Side-chain replacements in a nanobody against an AraC-type transcription regulator

The target, an AraC-type helix-turn-helix transcription regulator from Trichococcus (possibly a single domain of it), has the sequence: MVYEYCAAVRDFSTRHYSLLVKKAVNYIHMHLEEDLSLSIIADELYVNASHLSRKFKAETSKSIVDYINQKRIEEAKRYLERGNVSITEVALMVGFNDLNYFSRVFKKTTSLSPSQYSKHCFTET

The starting binder, a nanobody (VHH) of 115 residues, has the sequence: QLQLVESGGGLVQAGGSMRLSCAASRNIDDFFVGWHRQAPGKQRELVAKIFRRRTYYADSVKGRFTISRDNTKNTVYLQMNSLKVEDTAVYYCAAFERSSRSLYWGQGTQVTVSS

Co-folded model of the target and the binder:
């Protein structure tokens, strides 16, 4: 029940975002594997980058960079759970250019390195 | 199905130049295409990548290497200038198709930079 409650709250909270922040979240979701930055998203949405940054942080409580990284790590977990791709390949497939940075962000987010996470998924049978 | 064939590798003296080619068996206009390298005893690393009009370069090669593409030939190039001994590696072409989430690799081409 607790996890269903938290998921429901998360889903509900996106409904309160301003149109600008909703558009930014949607763009990030649809282009997750591409090079993303505050300036790229601001240009795509035809808005000032500083305005977007301030509004995004105010409404989501996360910087755009942290939000992108979080979503990329969520997707990376799905690839690692399948077990048919290398750690290097997973990093590339979710939009990271540097394996060391990917590993650092992954561990910060999940408390496990990518290889530890992969082993955890395949220790049974 | 996508096949990638690298060519252009070989032996070159330090300070020299070399151009690698990655020929694709079909259109790759909407693929992320990258060059990776693996030196003996090291992990494979991204060197450069191109998608549409955007490029990325690893810090170790920035200013010396240039990635480009010729969509009429389904080919991606890596121009390598001011080569160093530490650039010695097997160079692999990779192409990622976002729509199918498919990643394709070539067989690799050896680049050896001698002092």
């Amino acid at each position: 029940m607790v996890y269903e409650y938290c998921a429901a709250v998360r889903d509900f909270s996106t409904r309160h975002y301003s149109l600008l922040v909703k558009k930014a979240v949607n763009y990030i979701h649809m282009h997750l594997e591409e090079d993303l930055s505050l300036s790229i998203i601001a240009d795509e949405l035809y808005v000032n980058a500083s305005h977007l940054s301030r509004k995004f942080k105010a409404e989501t409580s996360k910087s755009i960079v942290d939000y992108i990284n979080q979503k990329r790590i969520e997707e990376a977990k799905r690839y690692l759970e399948r077990g048919n791709v290398s750690i290097t390949e997973v990093a590339l497939m979710v939009g990271f250019n540097d394996l060391n940075y990917f590993s650092r962000v992954f561990k910060k987010t999940t408390s496990l390195s990518p290889s530890q996470y992969s082993k955890h998924c395949f220790t049974e049978t | 199905q996508l096949q990638l064939v690298e060519s252009g590798g070989g032996l070159v003296q330090a300070g020299g130049s070399m151009r690698l080619s990655c020929a694709a068996s079909r259109n790759i206009d909407d693929f992320f295409v990258g060059w990776h390298r693996q030196a003996p005893g090291k992990q494979r690393e991204l060197v450069a990548k191109i998608f549409r009009r955007r490029t990325y370069y690893a810090d170790s090669v920035k200013g010396r290497f240039t990635i480009s593409r010729d969509n009429t030939k389904n080919t991606v190039y890596l121009q390598m200038n001011s080569l160093k001994v530490e650039d010695t590696a097997v160079y692999y072409c990779a192409a990622f198709e976002r729509s199918s989430r498919s990643l394709y690799w070539g067989q690799g081409t050896q680049v050896t930079v001698s002092s």

The site combines an acidic loop, target E33, E34 and D35, with a helical surface that includes target E75, Y79, E89, L92 and M93. All three of the nanobody's complementarity-determining regions (CDRs) meet the acidic loop. Its framework also takes part: H36 rests on target L92, L46 lies against target N97, and W105 hydrogen-bonds to target E89.

Numbering is sequential along each chain and follows no antibody scheme, and residues belong to the binder unless assigned to the target. All structures and outcomes are computed, so statements about binding describe predicted interface quality, untested by experiment. Each variant is made from and compared with the best design so far, called the baseline.

1. F51->V in CDR2 is paired with R101->H in CDR3. F51 lies against target E34, while R101 forms a salt bridge with target E75 and leans on target Y79. Predicted affinity is essentially unchanged, and the baseline stays. V51 still touches target E34, H101 contacts and hydrogen-bonds to target Y79, and R52 gains a salt bridge with target E34. These new interactions may offset the lost bridge to target E75.

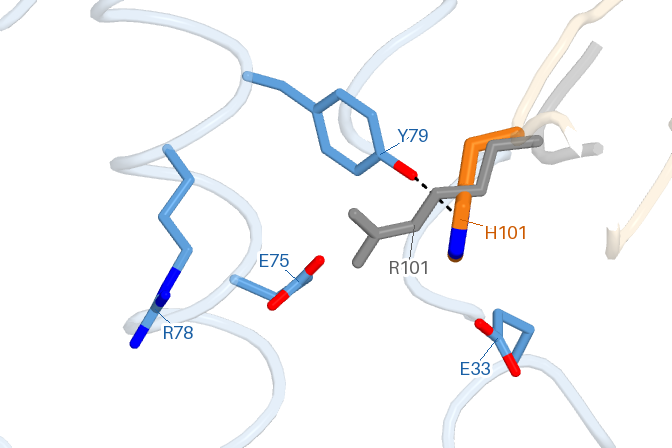
R101->H near target E33, E75, R78 and Y79, with the old side chain in gray, the new one in orange and target residues in blue. In every panel, a dashed line is a polar contact in that particular model; the description keeps to bonds found in a majority of the models.

2. L103->T puts a small polar residue in place of a CDR3 leucine that touches target E89 and M93. Computed binding holds level, and the replacement is not kept. The pose shifts, with T103 hydrogen-bonding to target N84 and K49 pairing with target E89, while framework contacts with target L92 and N97 disappear. One set of interactions seems to be traded for another of similar value.

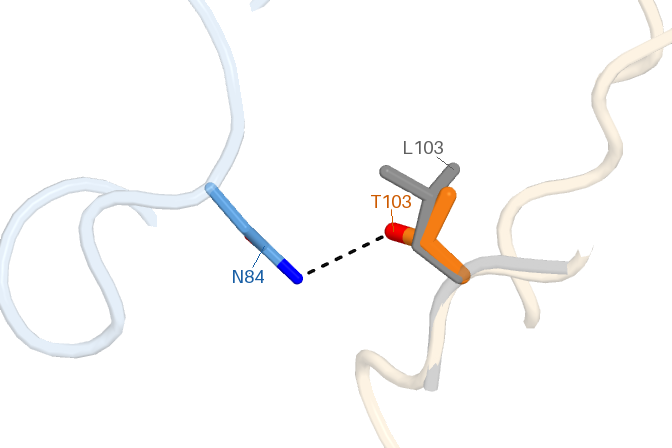
L103->T beside target N84, with the old binder superimposed on the new pose.

3. F32->Y in CDR1 accompanies R54->K in CDR2. F32 sits against target E33 and E34, and R54 against target I40. Predicted affinity falls sharply. The variant cannot be placed reliably on the target, so no contacts show whether the added hydroxyl, the shorter basic side chain or both are responsible.

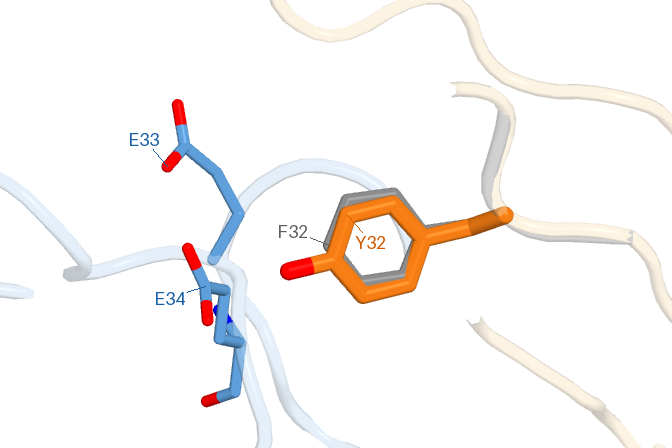
F32->Y beside target E33 and E34, with the variant superimposed on the earlier pose.

4. R52->Y and R101->W exchange two arginines for aromatic residues. R52, in CDR2, has no consistent partner, whereas R101 engages target E75 and Y79. The pair is predicted to destabilize the complex severely, and no dependable pose emerges. Removing two positive charges near an acidic surface is a plausible cause, as is the bulk of tryptophan, but the replacements cannot be judged separately.

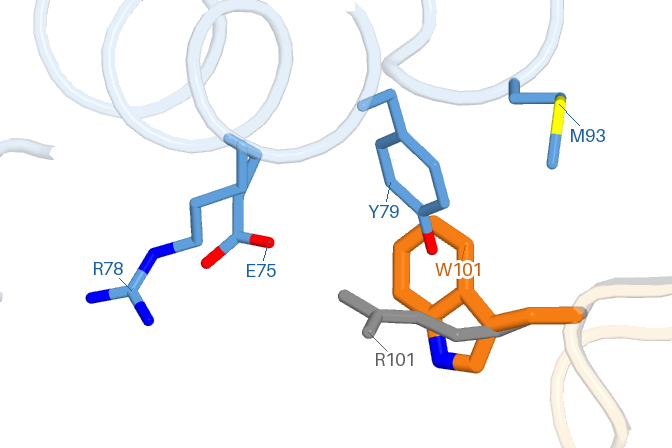
R101->W with target E75, R78, Y79 and M93.

5. F32->V trims the ring that rests on target E33 and E34 to a short branched side chain. The replacement is predicted to be harmless but brings no gain, leaving the baseline as it is. V32 makes no lasting contact with the target, which suggests that the phenyl ring offers little net benefit here.

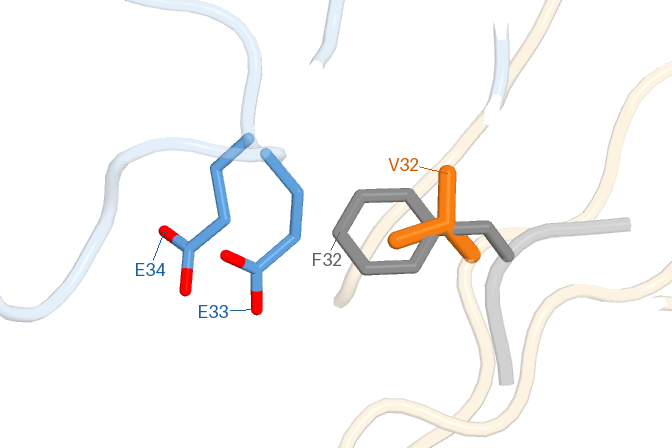
F32->V beside target E33 and E34.

6. R98->K alters a CDR3 residue that lies along target E33 and forms a salt bridge with target E34. Predicted affinity rises, and this variant becomes the baseline. K98 keeps the contact with target E33 and donates a hydrogen bond to the backbone of target M30. Its compact ammonium group may reach that carbonyl more easily than a broad guanidinium does, while preserving positive charge beside the acidic loop.

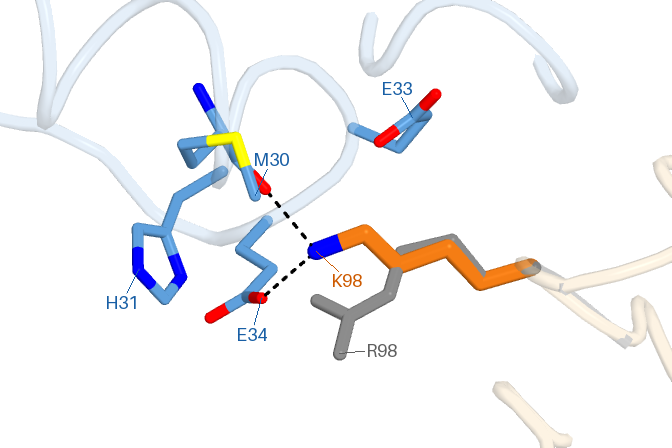
R98->K among target M30, H31, E33 and E34.

7. R101->F removes the charge from the side chain that pairs with target E75 and touches target Y79. Predicted affinity is about the same, so arginine is retained. The binder adopts a different pose, in which F101 meets target R78, Y79 and R82 and its backbone hydrogen-bonds to target N84. This packing may compensate for the salt bridge, although the altered pose complicates the comparison.

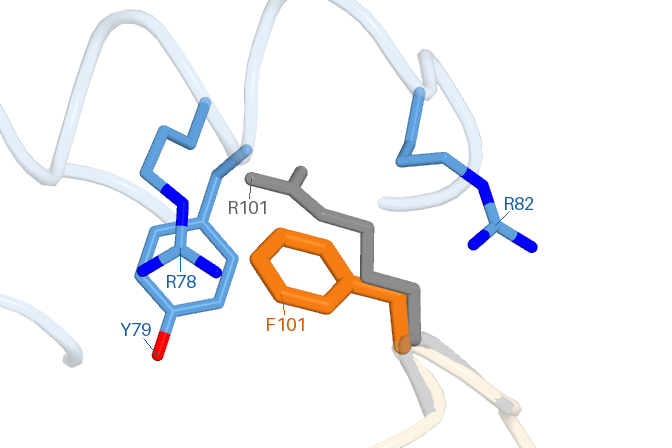
R101->F with target R78, Y79 and R82, the old binder being overlaid on the new pose.

8. F32->Y and R54->Y introduce two tyrosines, one where phenylalanine meets target E33 and E34 and one where arginine meets target I40. Computed binding goes down steeply. No trustworthy pose is obtained, as in variant 3. Both variants contain Y32, but both also lose R54, so the fault cannot be assigned to Y32.

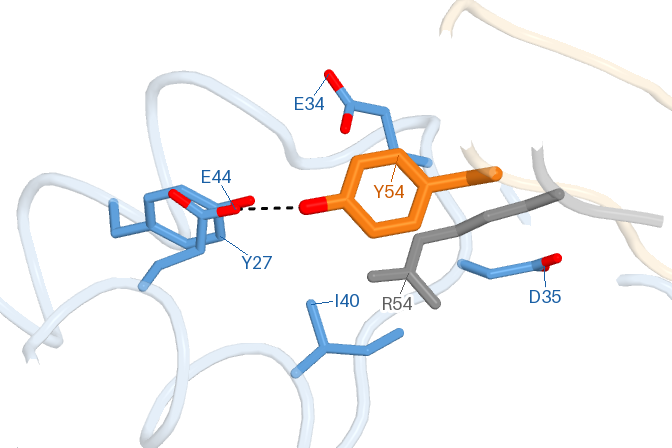
R54->Y with target Y27, E34, D35, I40 and E44.

9. R54->Y is now made alone, at the position facing target I40. Predicted affinity is much lower. Y54 still touches target I40, and elsewhere K49 regains a salt bridge with target D35 while W105 loses its packing against target E89. These small changes do not explain so large a loss. Arginine's charge may matter near target D35 and E44, and this replacement could by itself account for variant 8.

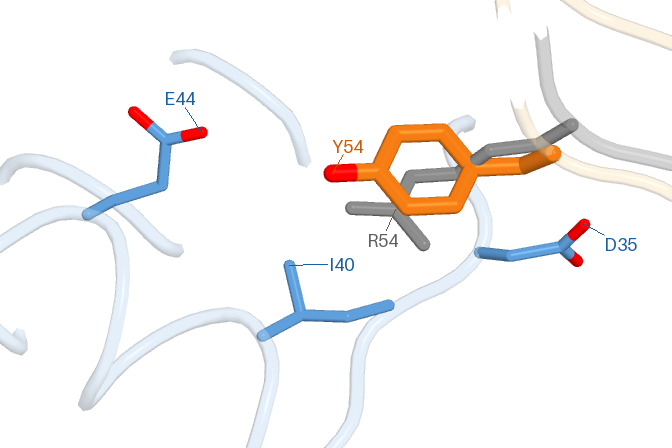
R54->Y with target D35, I40 and E44.

10. F51->R is combined with K98->N. F51 contacts target E34, and K98 engages target E33 and the backbone of target M30. The combination is predicted to be very harmful, leaving the binder without a well-defined position. A new positive charge at 51 apparently cannot stand in for the one removed at 98, though the share of each replacement is unresolved here.

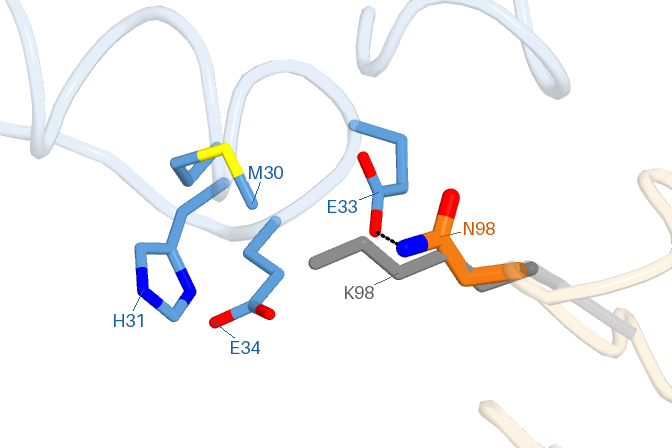
K98->N among target M30, H31, E33 and E34.

11. R101->K and L103->I are conservative replacements in CDR3. R101 contacts target E75 and Y79, and L103 covers target E89, L92 and M93. Together they are predicted to stabilize the complex, and both enter the baseline. K101 forms a salt bridge with target E33 while staying on target Y79, and I103 lies against target E89 and L92. The gain may come from the added link to the acidic loop, the fit of the more constrained isoleucine, or both.

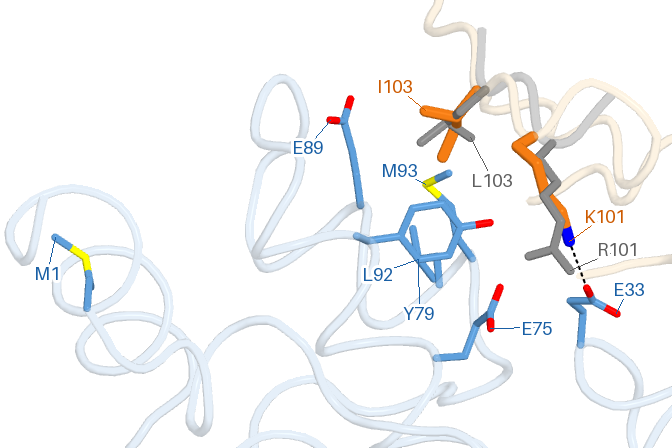
R101->K and L103->I with target M1, E33, E75, Y79, E89, L92 and M93.

12. F32->I substitutes an aliphatic side chain for the ring on target E33 and E34. Computed binding goes up, and I32 is carried forward. It touches both glutamates, although K98 gives up a salt bridge with target E33. The contacts alone do not explain the gain. Isoleucine may fit the methylene groups of the glutamates better than a flat ring, while having the reach that valine lacks in the earlier background of variant 5.

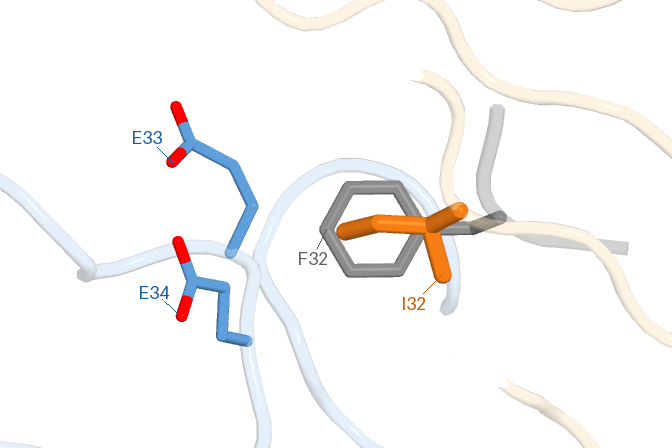
F32->I beside target E33 and E34.

13. T55->H in CDR2 comes with K98->N. T55 only grazes target D35, whereas K98 bonds to the backbone of target M30, rests on target E33 and pairs with target E34. Predicted affinity falls. H55 remains peripheral, and N98 hydrogen-bonds to target E33 but lacks lysine's other two partners. K101 also loses its bridge to target E33, and a new one between R54 and target E44 appears insufficient to cover these losses.

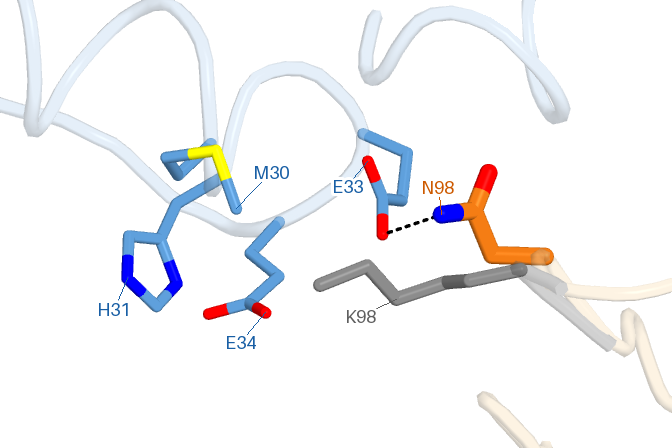
K98->N beside target M30, H31, E33 and E34.

14. F96->K and I103->V change two hydrophobic CDR3 residues. F96 spans target E33 and M93, and I103 contacts target E89, L92 and M93. Predicted affinity is far lower. K96 forms a salt bridge with target E33 and still touches target M93, but V103 retains only that methionine. K101 loses its own bridge to target E33 and sits near the like charge of target R82, while I32 and W105 each lose some packing. The new ion pair probably just displaces an existing one as hydrophobic coverage shrinks, though neither replacement is tested alone.

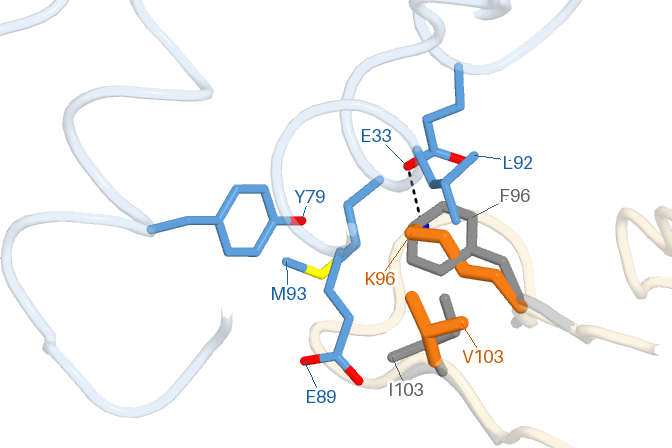
F96->K and I103->V with target E33, Y79, E89, L92 and M93.

15. K49->Q and Y56->W both lie in CDR2. K49 forms a salt bridge with target D35 and a hydrogen bond with target N97, which Y56 also touches. The pair is predicted to destabilize the complex greatly, and no reliable arrangement of the two chains is found. Glutamine cannot maintain the ion pair and tryptophan may crowd the shared asparagine, so either could be responsible.

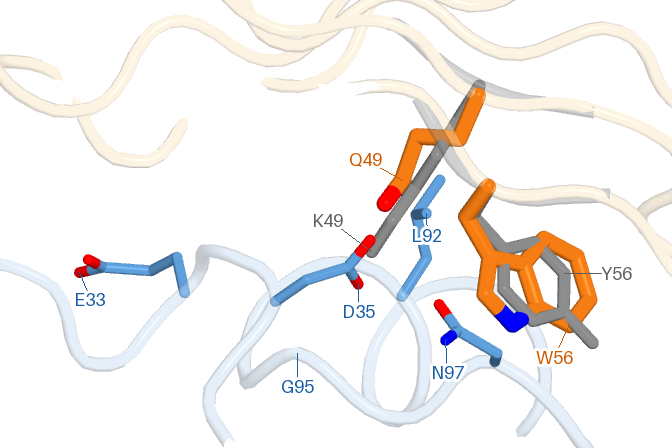
K49->Q and Y56->W with target E33, D35, L92, G95 and N97, the variant being overlaid on the earlier pose.

16. K98->N alone replaces the lysine that engages target M30, E33 and E34. The replacement is predicted to be harmful. As in variant 13, N98 touches and hydrogen-bonds to target E33 only, and K101 loses its bridge to that glutamate. The shorter, neutral side chain thus seems sufficient to explain that earlier result, while the larger loss in variant 10 probably also involves F51->R.

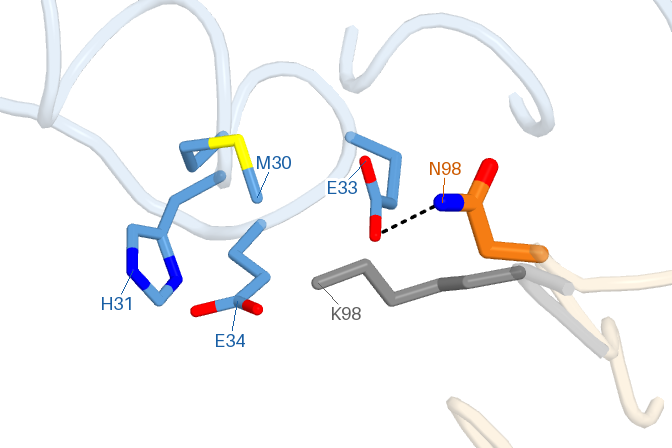
K98->N with target M30, H31, E33 and E34.

17. K49->T and K98->L replace two lysines, the first in contact with target D35 and N97 and the second with target M30, E33 and E34. Computed binding goes down drastically, and the model yields no credible pose. Losing two positive charges at the acidic loop is the likely cause, although their separate contributions are unknown.

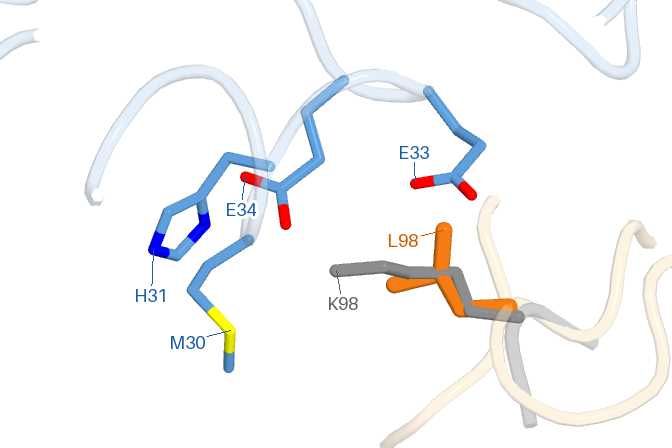
K98->L among target M30, H31, E33 and E34, with the variant superimposed on the earlier pose.

The best design is variant 12, which carries F32->I, R98->K, R101->K and L103->I. Its interface is modelled with confidence, and its predicted affinity is much higher than that of the starting binder. Its sequence is: QLQLVESGGGLVQAGGSMRLSCAASRNIDDFIVGWHRQAPGKQRELVAKIFRRRTYYADSVKGRFTISRDNTKNTVYLQMNSLKVEDTAVYYCAAFEKSSKSIYWGQGTQVTVSS

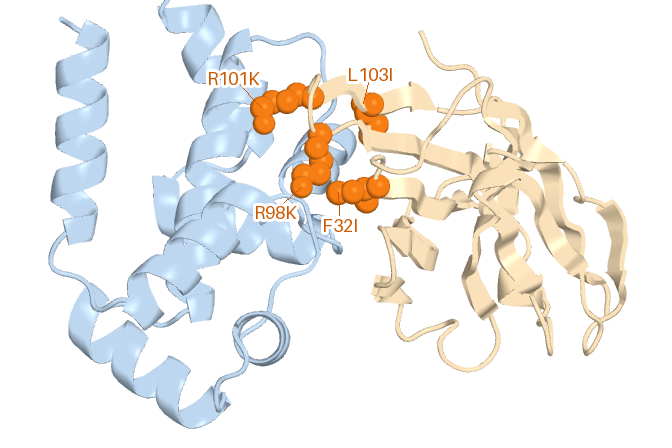
The whole final complex, with the target in pale blue, the binder in pale orange and side chains that differ from the start as orange spheres.

For this target, the predictions favor a binder that surrounds the acidic loop with well-placed positive charges. K49 pairs with target D35, K98 with target E34, and K101 with target E33 and E75. The evidence is clearest at 98, where lysine also reaches the backbone of target M30 and ranks above both arginine and asparagine. Arginine is strongly preferred to tyrosine at 54. Position 101 is more permissive, accepting histidine alongside V51, or phenylalanine in another pose, and the benefit of lysine there is seen only together with I103.

The predictions also favor nonpolar side chains of suitable size among these charges: isoleucine at 32 against target E33 and E34, and F96 and I103 over the patch around target M93. H36, L46, F51, Y56 and W105 complete the interface. The single replacements to avoid are R54->Y and K98->N. Paired replacements further caution against neutralizing K49, making both 52 and 101 aromatic, or charging 96 while shortening 103. Acidic as the site is, both variants that turn a contacting phenylalanine into a basic residue have much lower predicted affinity, although each also carries a second replacement.